Side-chain choices in a minibinder against Immunity protein 35

The target is Immunity protein 35 of a polymorphic toxin system from Saccharothrix, or possibly one domain of it. The site combines an exposed strand edge with a neighbouring helix, and the binder is a 72-residue miniprotein.

Target sequence: MTATLADEVPEPGGSTSFAEAEFEALIQGILKEDPPRLFAIVEEYGEREDAHVGAWGLAFSDHAEVITTEGTLRVGTQSADSALRFFKAPNITPRVVWADGLDDTWSGVTR

Starting binder: DRRLRVYLRINPGKTFEEFEEEFYKEVEKYDDDDDEFKEVVAEMFPIVVKIFEKFKASGSDDPVRIYFDFRV

Predicted structure:
């Protein structure tokens, strides 16, 4: 009879390192704990007349970082929505559009 | 490939005079006064002013960190 699960001698662990597969799994687990969300600031011209992406950003749990498409300006705020105020202009209404999982379905509603 | 990089922060209660002083302190770190550099500073400053104006006009107390990175 093969050994039971009870009273099994623990496998010797490595010293302070991981096996390659175990380390890759650790990395994947770290990435899933609290990943930021990718978003765009989309500038609507007029009333649904045209739209352009003005900036891209990452929303972390307690702050957001937004970079204009030209790369000359980065704005750090408490949230993606808080950054909108800096993109308001005459005839331009900015909005946050979440871009994580871009496919045939958009979840463009902010918050 | 020279860059003018300016880091600024706006908290509630900051005056425009304080913000402007911080901007020029950042610019002065470059110890650079050629015409091309001066033109980039002159291009950046109105944008800096607009950011401060939009902060004040928003009525929000959420602080903002601002990073400019312009090619000289």
């Amino acid at each position: 009879m093969t050994a039971t699960l009870a009273d099994e001698v623990p496998e010797p662990g490595g010293s302070t390192s991981f096996a390659e597969a175990e380390f890759e799994a650790l990395i994947q687990g770290i990435l899933k704990e609290d990943p930021p969300r990718l978003f765009a600031i989309v500038e609507e011209y007029g009333e649904r007349e045209d739209a352009h992406v003005g900036a891209w950003g990452l929303a972390f749990s307690d702050h957001a970082e937004v970079i204009t498409t030209e790369g000359t300006l980065r704005v750090g705020t408490q949230s993606a929505d808080s950054a909108l105020r800096f993109f308001k202009a005459p005839n331009i209404t900015p909005r946050v559009v979440w871009a994580d999982g871009l496919d045939d379905t958009w979840s463009g509603v902010t918050r | 490939d020279r860059r003018l990089r300016v880091y600024l922060r706006i908290n509630p209660g900051k005056t425009f005079e304080e913000f402007e002083e911080e901007f020029y302190k950042e610019v002065e770190k470059y110890d650079d006064d050629d015409d091309e550099f001066k033109e980039v500073v002159a291009e950046m400053f109105p944008i800096v002013v607009k950011i401060f104006e939009k902060f004040k006009a928003s009525g929000s107390d959420d602080p903002v960190r601002i990073y400019f990175d312009f090619r000289v």

At the outset, the binder's second strand pairs with the target's backbone at T72, R74 and G76. Its second helix lies against target L73, R85 and F86, and the connecting loop reaches target Q78, S82 and R85. Every structure and binding effect here is computed, not measured. Each step modifies the best design so far, the incumbent, and replacements always refer to binder positions.

The first step is S60→D, in the loop, where the serine hydrogen-bonds to target R85. With aspartate in place, the binder is predicted to outperform the starting design, and it becomes the incumbent. D60 rests against R85, forms a salt bridge and a backbone hydrogen bond with it, and takes over binder D62's hydrogen bond to target S82. Pairing a carboxylate with the arginine probably explains the gain.

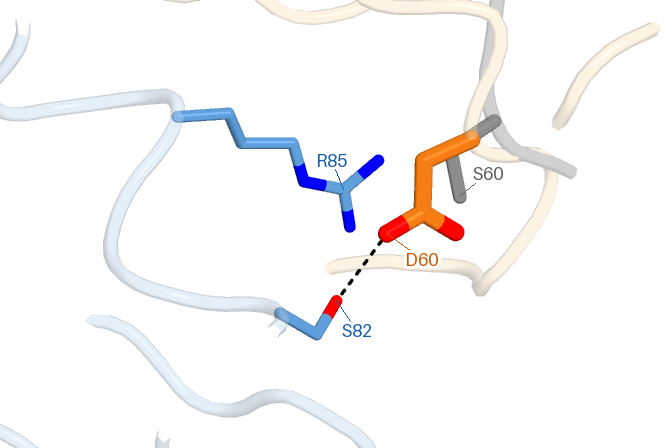
S60→D beside target S82 and R85, with the old side chain gray, the new one orange and target residues blue. These views use one predicted model apiece and draw its polar contacts as dashes; a bond that most other predictions lack is treated as absent in the text.

Next is F55→Q, in the helix, where the ring lies against target R85 and F86. If glutamine is introduced, binding is expected to weaken, so F55 stays. Q55 still touches F86 but trades packing against R85 for a hydrogen bond, while binder K54 and D60 lose hydrogen bonds. A flexible amide seems a poor substitute for a broad aromatic face.

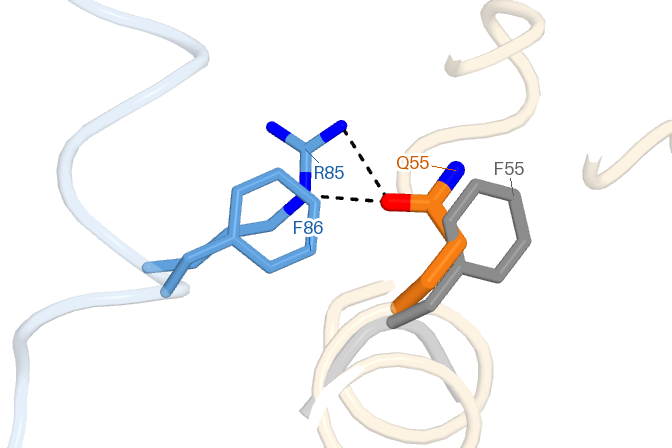
F55→Q with target R85 and F86.

K54→Y changes a helix lysine that leans on target F86 and hydrogen-bonds to the backbone of F86 and K88. Swapping in tyrosine leaves a much weaker predicted binder, and it is dropped. Y54 keeps the F86 packing and the K88 bond, but the bond to F86 goes, and binder F55 loses its hold on R85 and F86. The bulky ring may disturb how the helix sits.

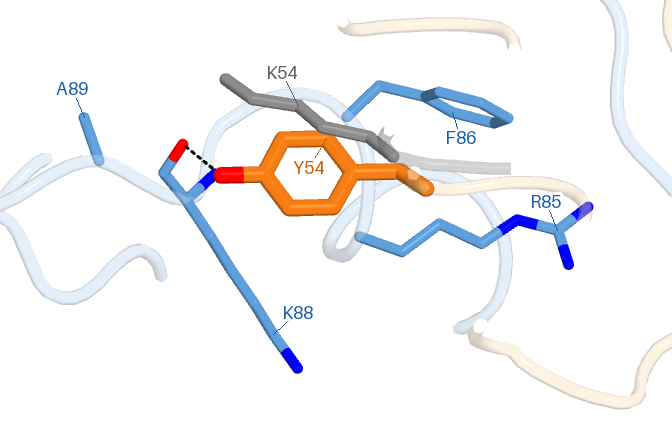
K54→Y with target R85, F86, K88 and A89.

K54→F replaces the same lysine, with its links to target F86 and K88. Should phenylalanine be adopted, the target is predicted to be held far more weakly, so K54 remains. F54 touches F86 without hydrogen bonding, and binder D60 loses its bond to target S82. Both aromatic results suggest that lysine's slim chain and charged tip suit these backbone carbonyls better than a ring does.

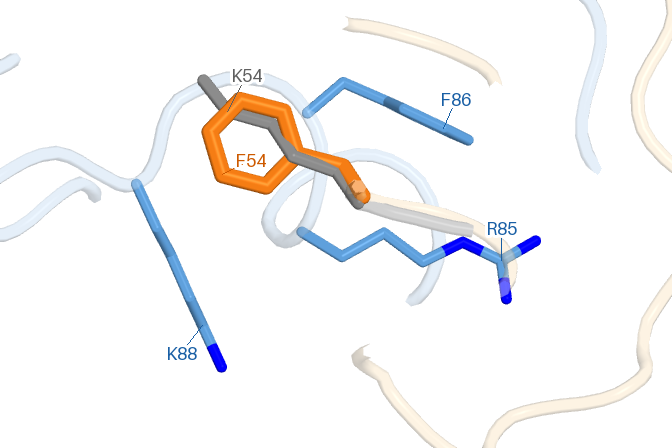
K54→F with target R85, F86 and K88.

Then comes I51→L + D62→S. In the incumbent, helix residue I51 touches target F86, while loop residue D62 contacts target Q78 and makes a backbone hydrogen bond with R85. Introduced together, the replacements improve predicted binding, and both are carried forward. L51 reaches target L73 as well as F86, and S62 adds a hydrogen bond to R85 while keeping the earlier contacts. Better hydrophobic fit or better loop bonding could be responsible, and this step cannot separate them.

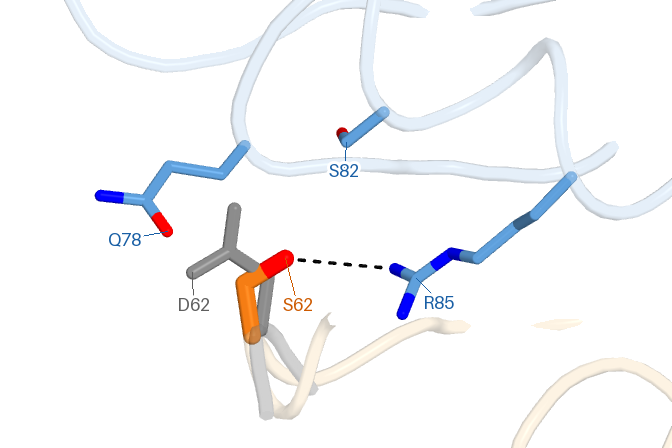
D62→S with target Q78, S82 and R85.

D60→N alters the aspartate that forms a salt bridge with target R85. With asparagine in place, the binder is predicted to underperform the incumbent, which keeps D60. N60 retains the packing and backbone hydrogen bond but loses the salt bridge. Since the side chains are nearly the same shape, charge is very likely what matters.

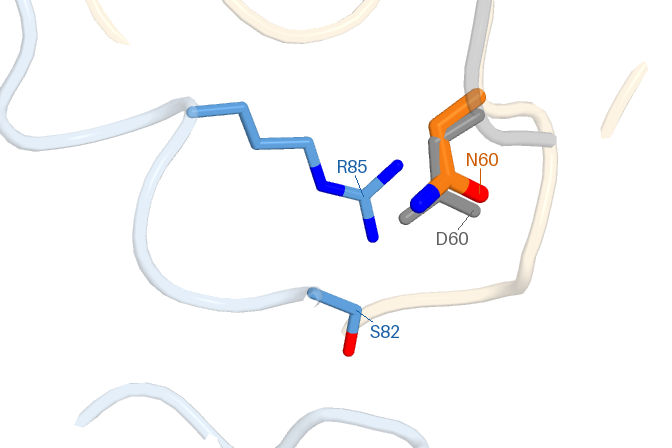
D60→N with target S82 and R85.

D61→E concerns a loop residue that only grazes target R85. If glutamate is introduced, predicted binding stays about the same, and the incumbent stands. E61 is just as peripheral, so its extra length apparently gains nothing.

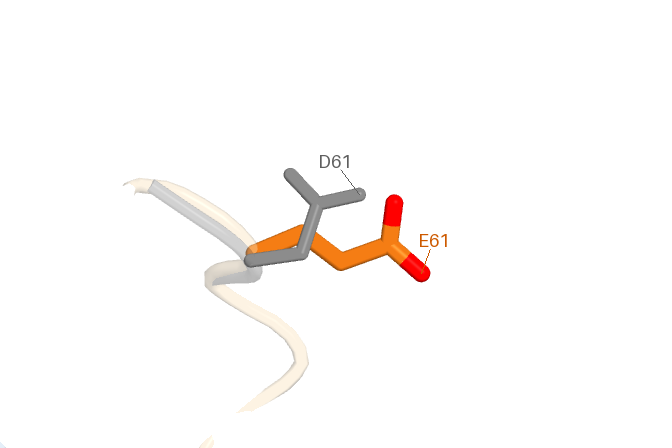
D61→E, with no target residue near enough to be drawn.

V64→A + F70→K changes both ends of the binder strand, where V64 touches target F86 and F70 touches target T72. Swapping in the pair leaves a roughly equal predicted binder, and neither is kept. Binder A64 still reaches F86, K70 finds no lasting partner, and binder F68 picks up contact with T72. That compensation may help explain the tolerance.

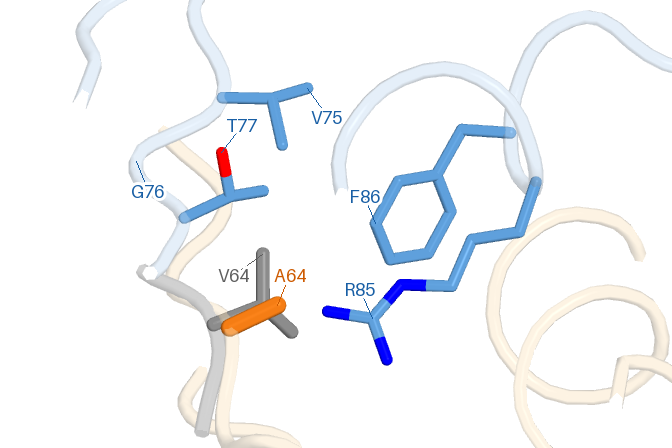
V64→A with target V75, G76, T77, R85 and F86.

D61→W returns to the aspartate at the fringe of target R85. Should tryptophan be adopted, the target is expected to be held about as tightly, so D61 stays. Even this large ring hardly meets R85. Elsewhere, binder R65 comes near the like charge of target R74, without evident cost. Position 61 seems to lie outside the working interface.

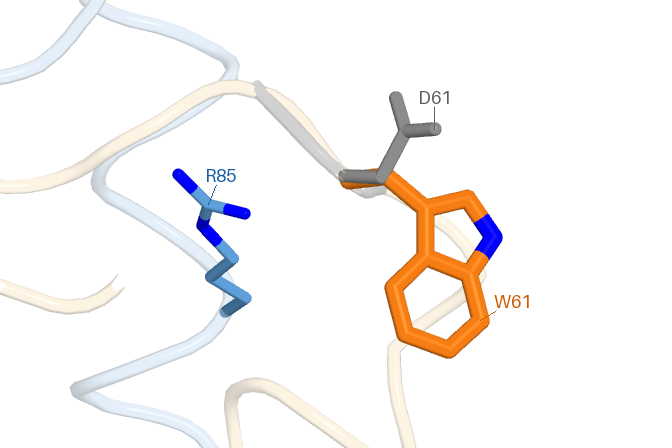
D61→W with target R85.

F68→L changes a strand residue resting against target L73. When introduced, leucine improves predicted binding, giving a new incumbent. L68 keeps the L73 contact, and binder V64 now meets target V75. Perhaps the smaller side chain lets the paired strands settle together more closely.

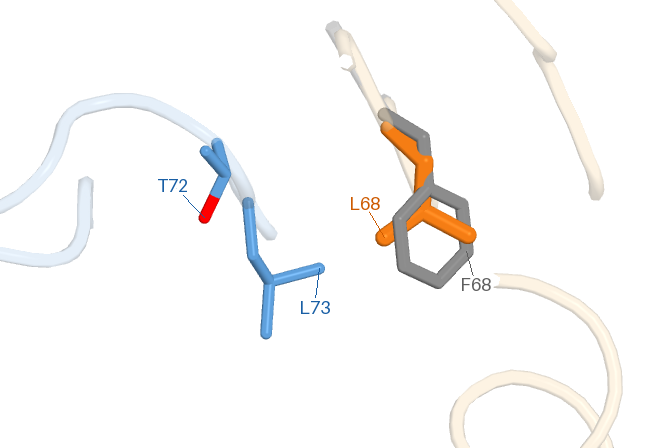
F68→L with target T72 and L73.

F55→L revisits the ring that covers target R85 and F86. With leucine in place, the binder is predicted to fall far short of the incumbent, and F55 is retained. L55 touches only F86, binder S62 loses its backbone bond to R85, and binder V64 parts from target V75. Neither glutamine nor leucine packs against the arginine, which suggests that the flat ring matters beyond simple hydrophobicity.

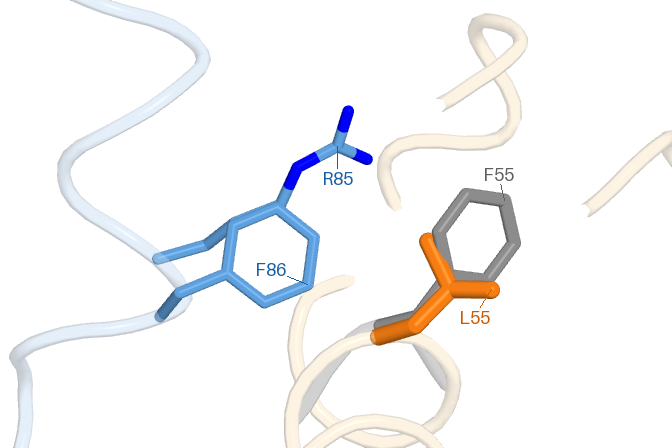
F55→L with target R85 and F86.

In P63→H + R65→K, the loop proline only skims target G76, T77, Q78 and R85. The strand arginine forms a salt bridge with target E65, sits near target R74, and lies against G76, pairing with its backbone. If both replacements are introduced, binding is expected to weaken sharply, so they are discarded. Binder H63 merely brushes G76, and K65 keeps only the backbone pairing. Binder D60 and S62 lose hydrogen bonds to R85, although S58 gains one. The missing salt bridge, a loop loosened without proline, or both could be to blame.

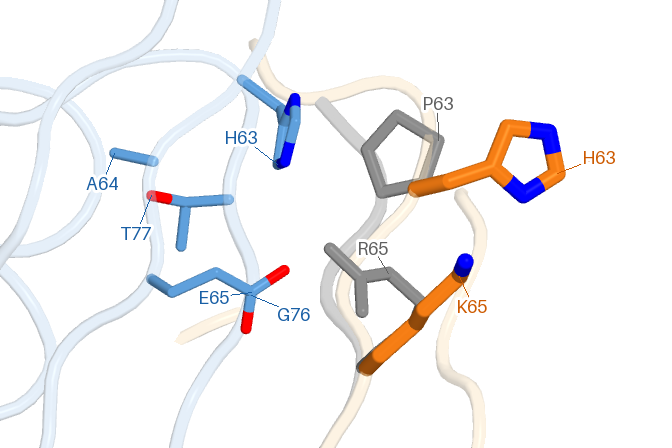
P63→H + R65→K with target H63, A64, E65, G76 and T77.

L51→N replaces the helix leucine spanning target L73 and F86. Swapping in asparagine leaves a far weaker predicted binder, so L51 stays. N51 touches F86 but not L73, and a polar amide probably fits this greasy patch badly.

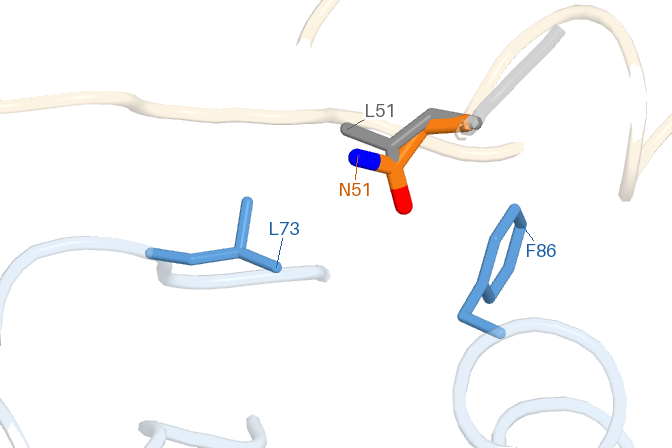
L51→N with target L73 and F86.

In S62→G + Y67→F, the serine contacts target Q78 and by now hydrogen-bonds to both S82 and R85, while the strand tyrosine lies along target R74 and pairs with its backbone. Should the pair be adopted, the target is predicted to be held more weakly, and the incumbent stands. F67 preserves the tyrosine's contacts, but G62 loses the serine's hydrogen bonds and scarcely reaches the target. Binder S58 gains a bond to R85, and V64 loses target V75. The contacts point toward the glycine, though neither replacement is tested alone.

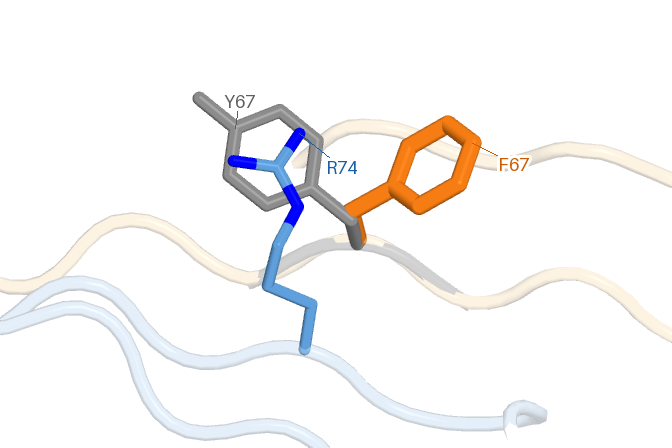
Y67→F with target R74.

V64→S changes the strand valine now nestled against target V75 and F86. When introduced, serine impairs predicted binding and is not kept. S64 hydrogen-bonds to target R85 and still touches F86, which binder I66 also reaches, but the V75 contact goes. Alanine was tolerated in a pair on an earlier incumbent, so polarity may be more of a problem than size.

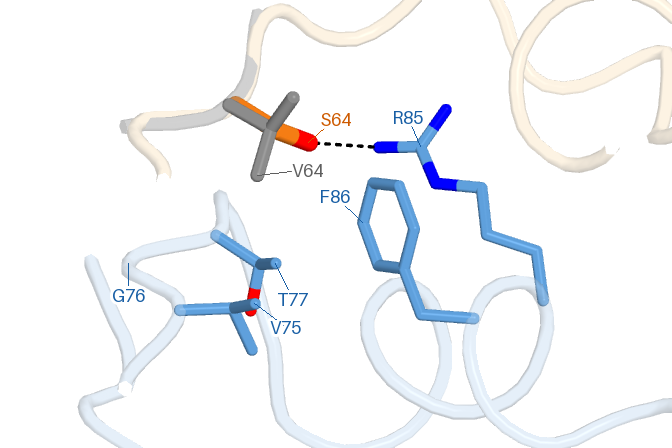
V64→S with target V75, G76, T77, R85 and F86.

L51→A trims the leucine bridging target L73 and F86. With alanine in place, the binder is predicted to underperform the incumbent by a wide margin, and L51 remains. A51 reaches only F86, and binder V64 loses target V75. Alanine and asparagine both miss L73, suggesting that this position needs nonpolar bulk.

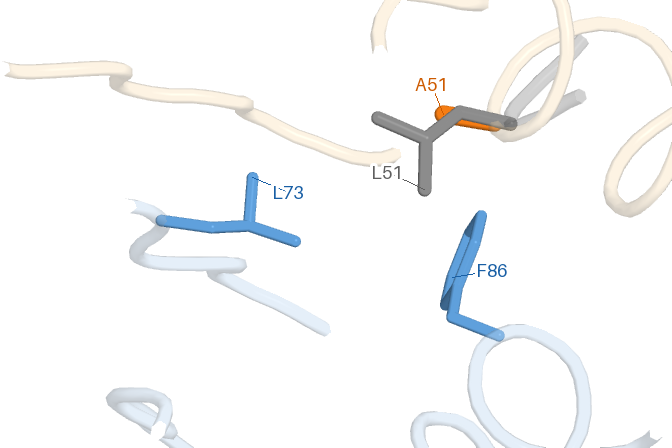
L51→A with target L73 and F86.

The best design overall carries I51→L + S60→D + D62→S + F68→L. It is predicted to bind far better than the starting design, and its interface is modelled with confidence.

Final binder: DRRLRVYLRINPGKTFEEFEEEFYKEVEKYDDDDDEFKEVVAEMFPIVVKLFEKFKASGDDSPVRIYLDFRV

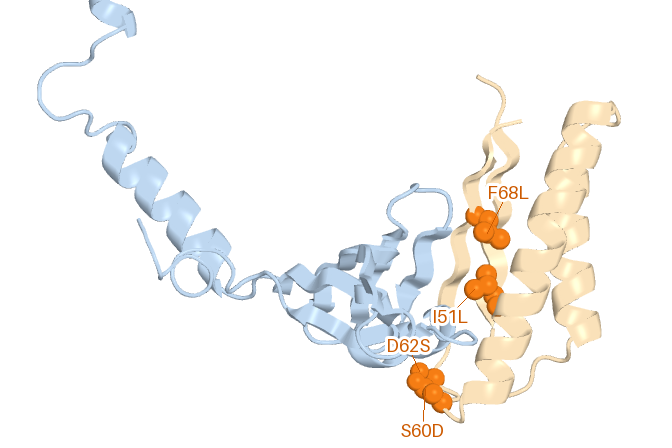
The whole final complex, with the target pale blue, the binder pale orange and side chains that differ from the start as orange spheres.

For this target, the predictions favor nonpolar cover over its L73, V75 and F86, supplied by leucines at binder positions 51 and 68 and a small hydrophobic residue at 64. Target R85 is best met by phenylalanine at 55, a negative charge at 60 and, more tentatively, serine at 62. Lysine at 54 suits the target backbone at F86 and K88. Binder positions 65, 67 and 69 carry the strand pairing, and P63 and R65, which bridges to target E65, are safest kept. Position 61 looks permissive. The predictions argue against rings at 54, small or polar residues at 51, removing the ring at 55 or the charge at 60, and trading packing at 55 or 64 for a hydrogen bond.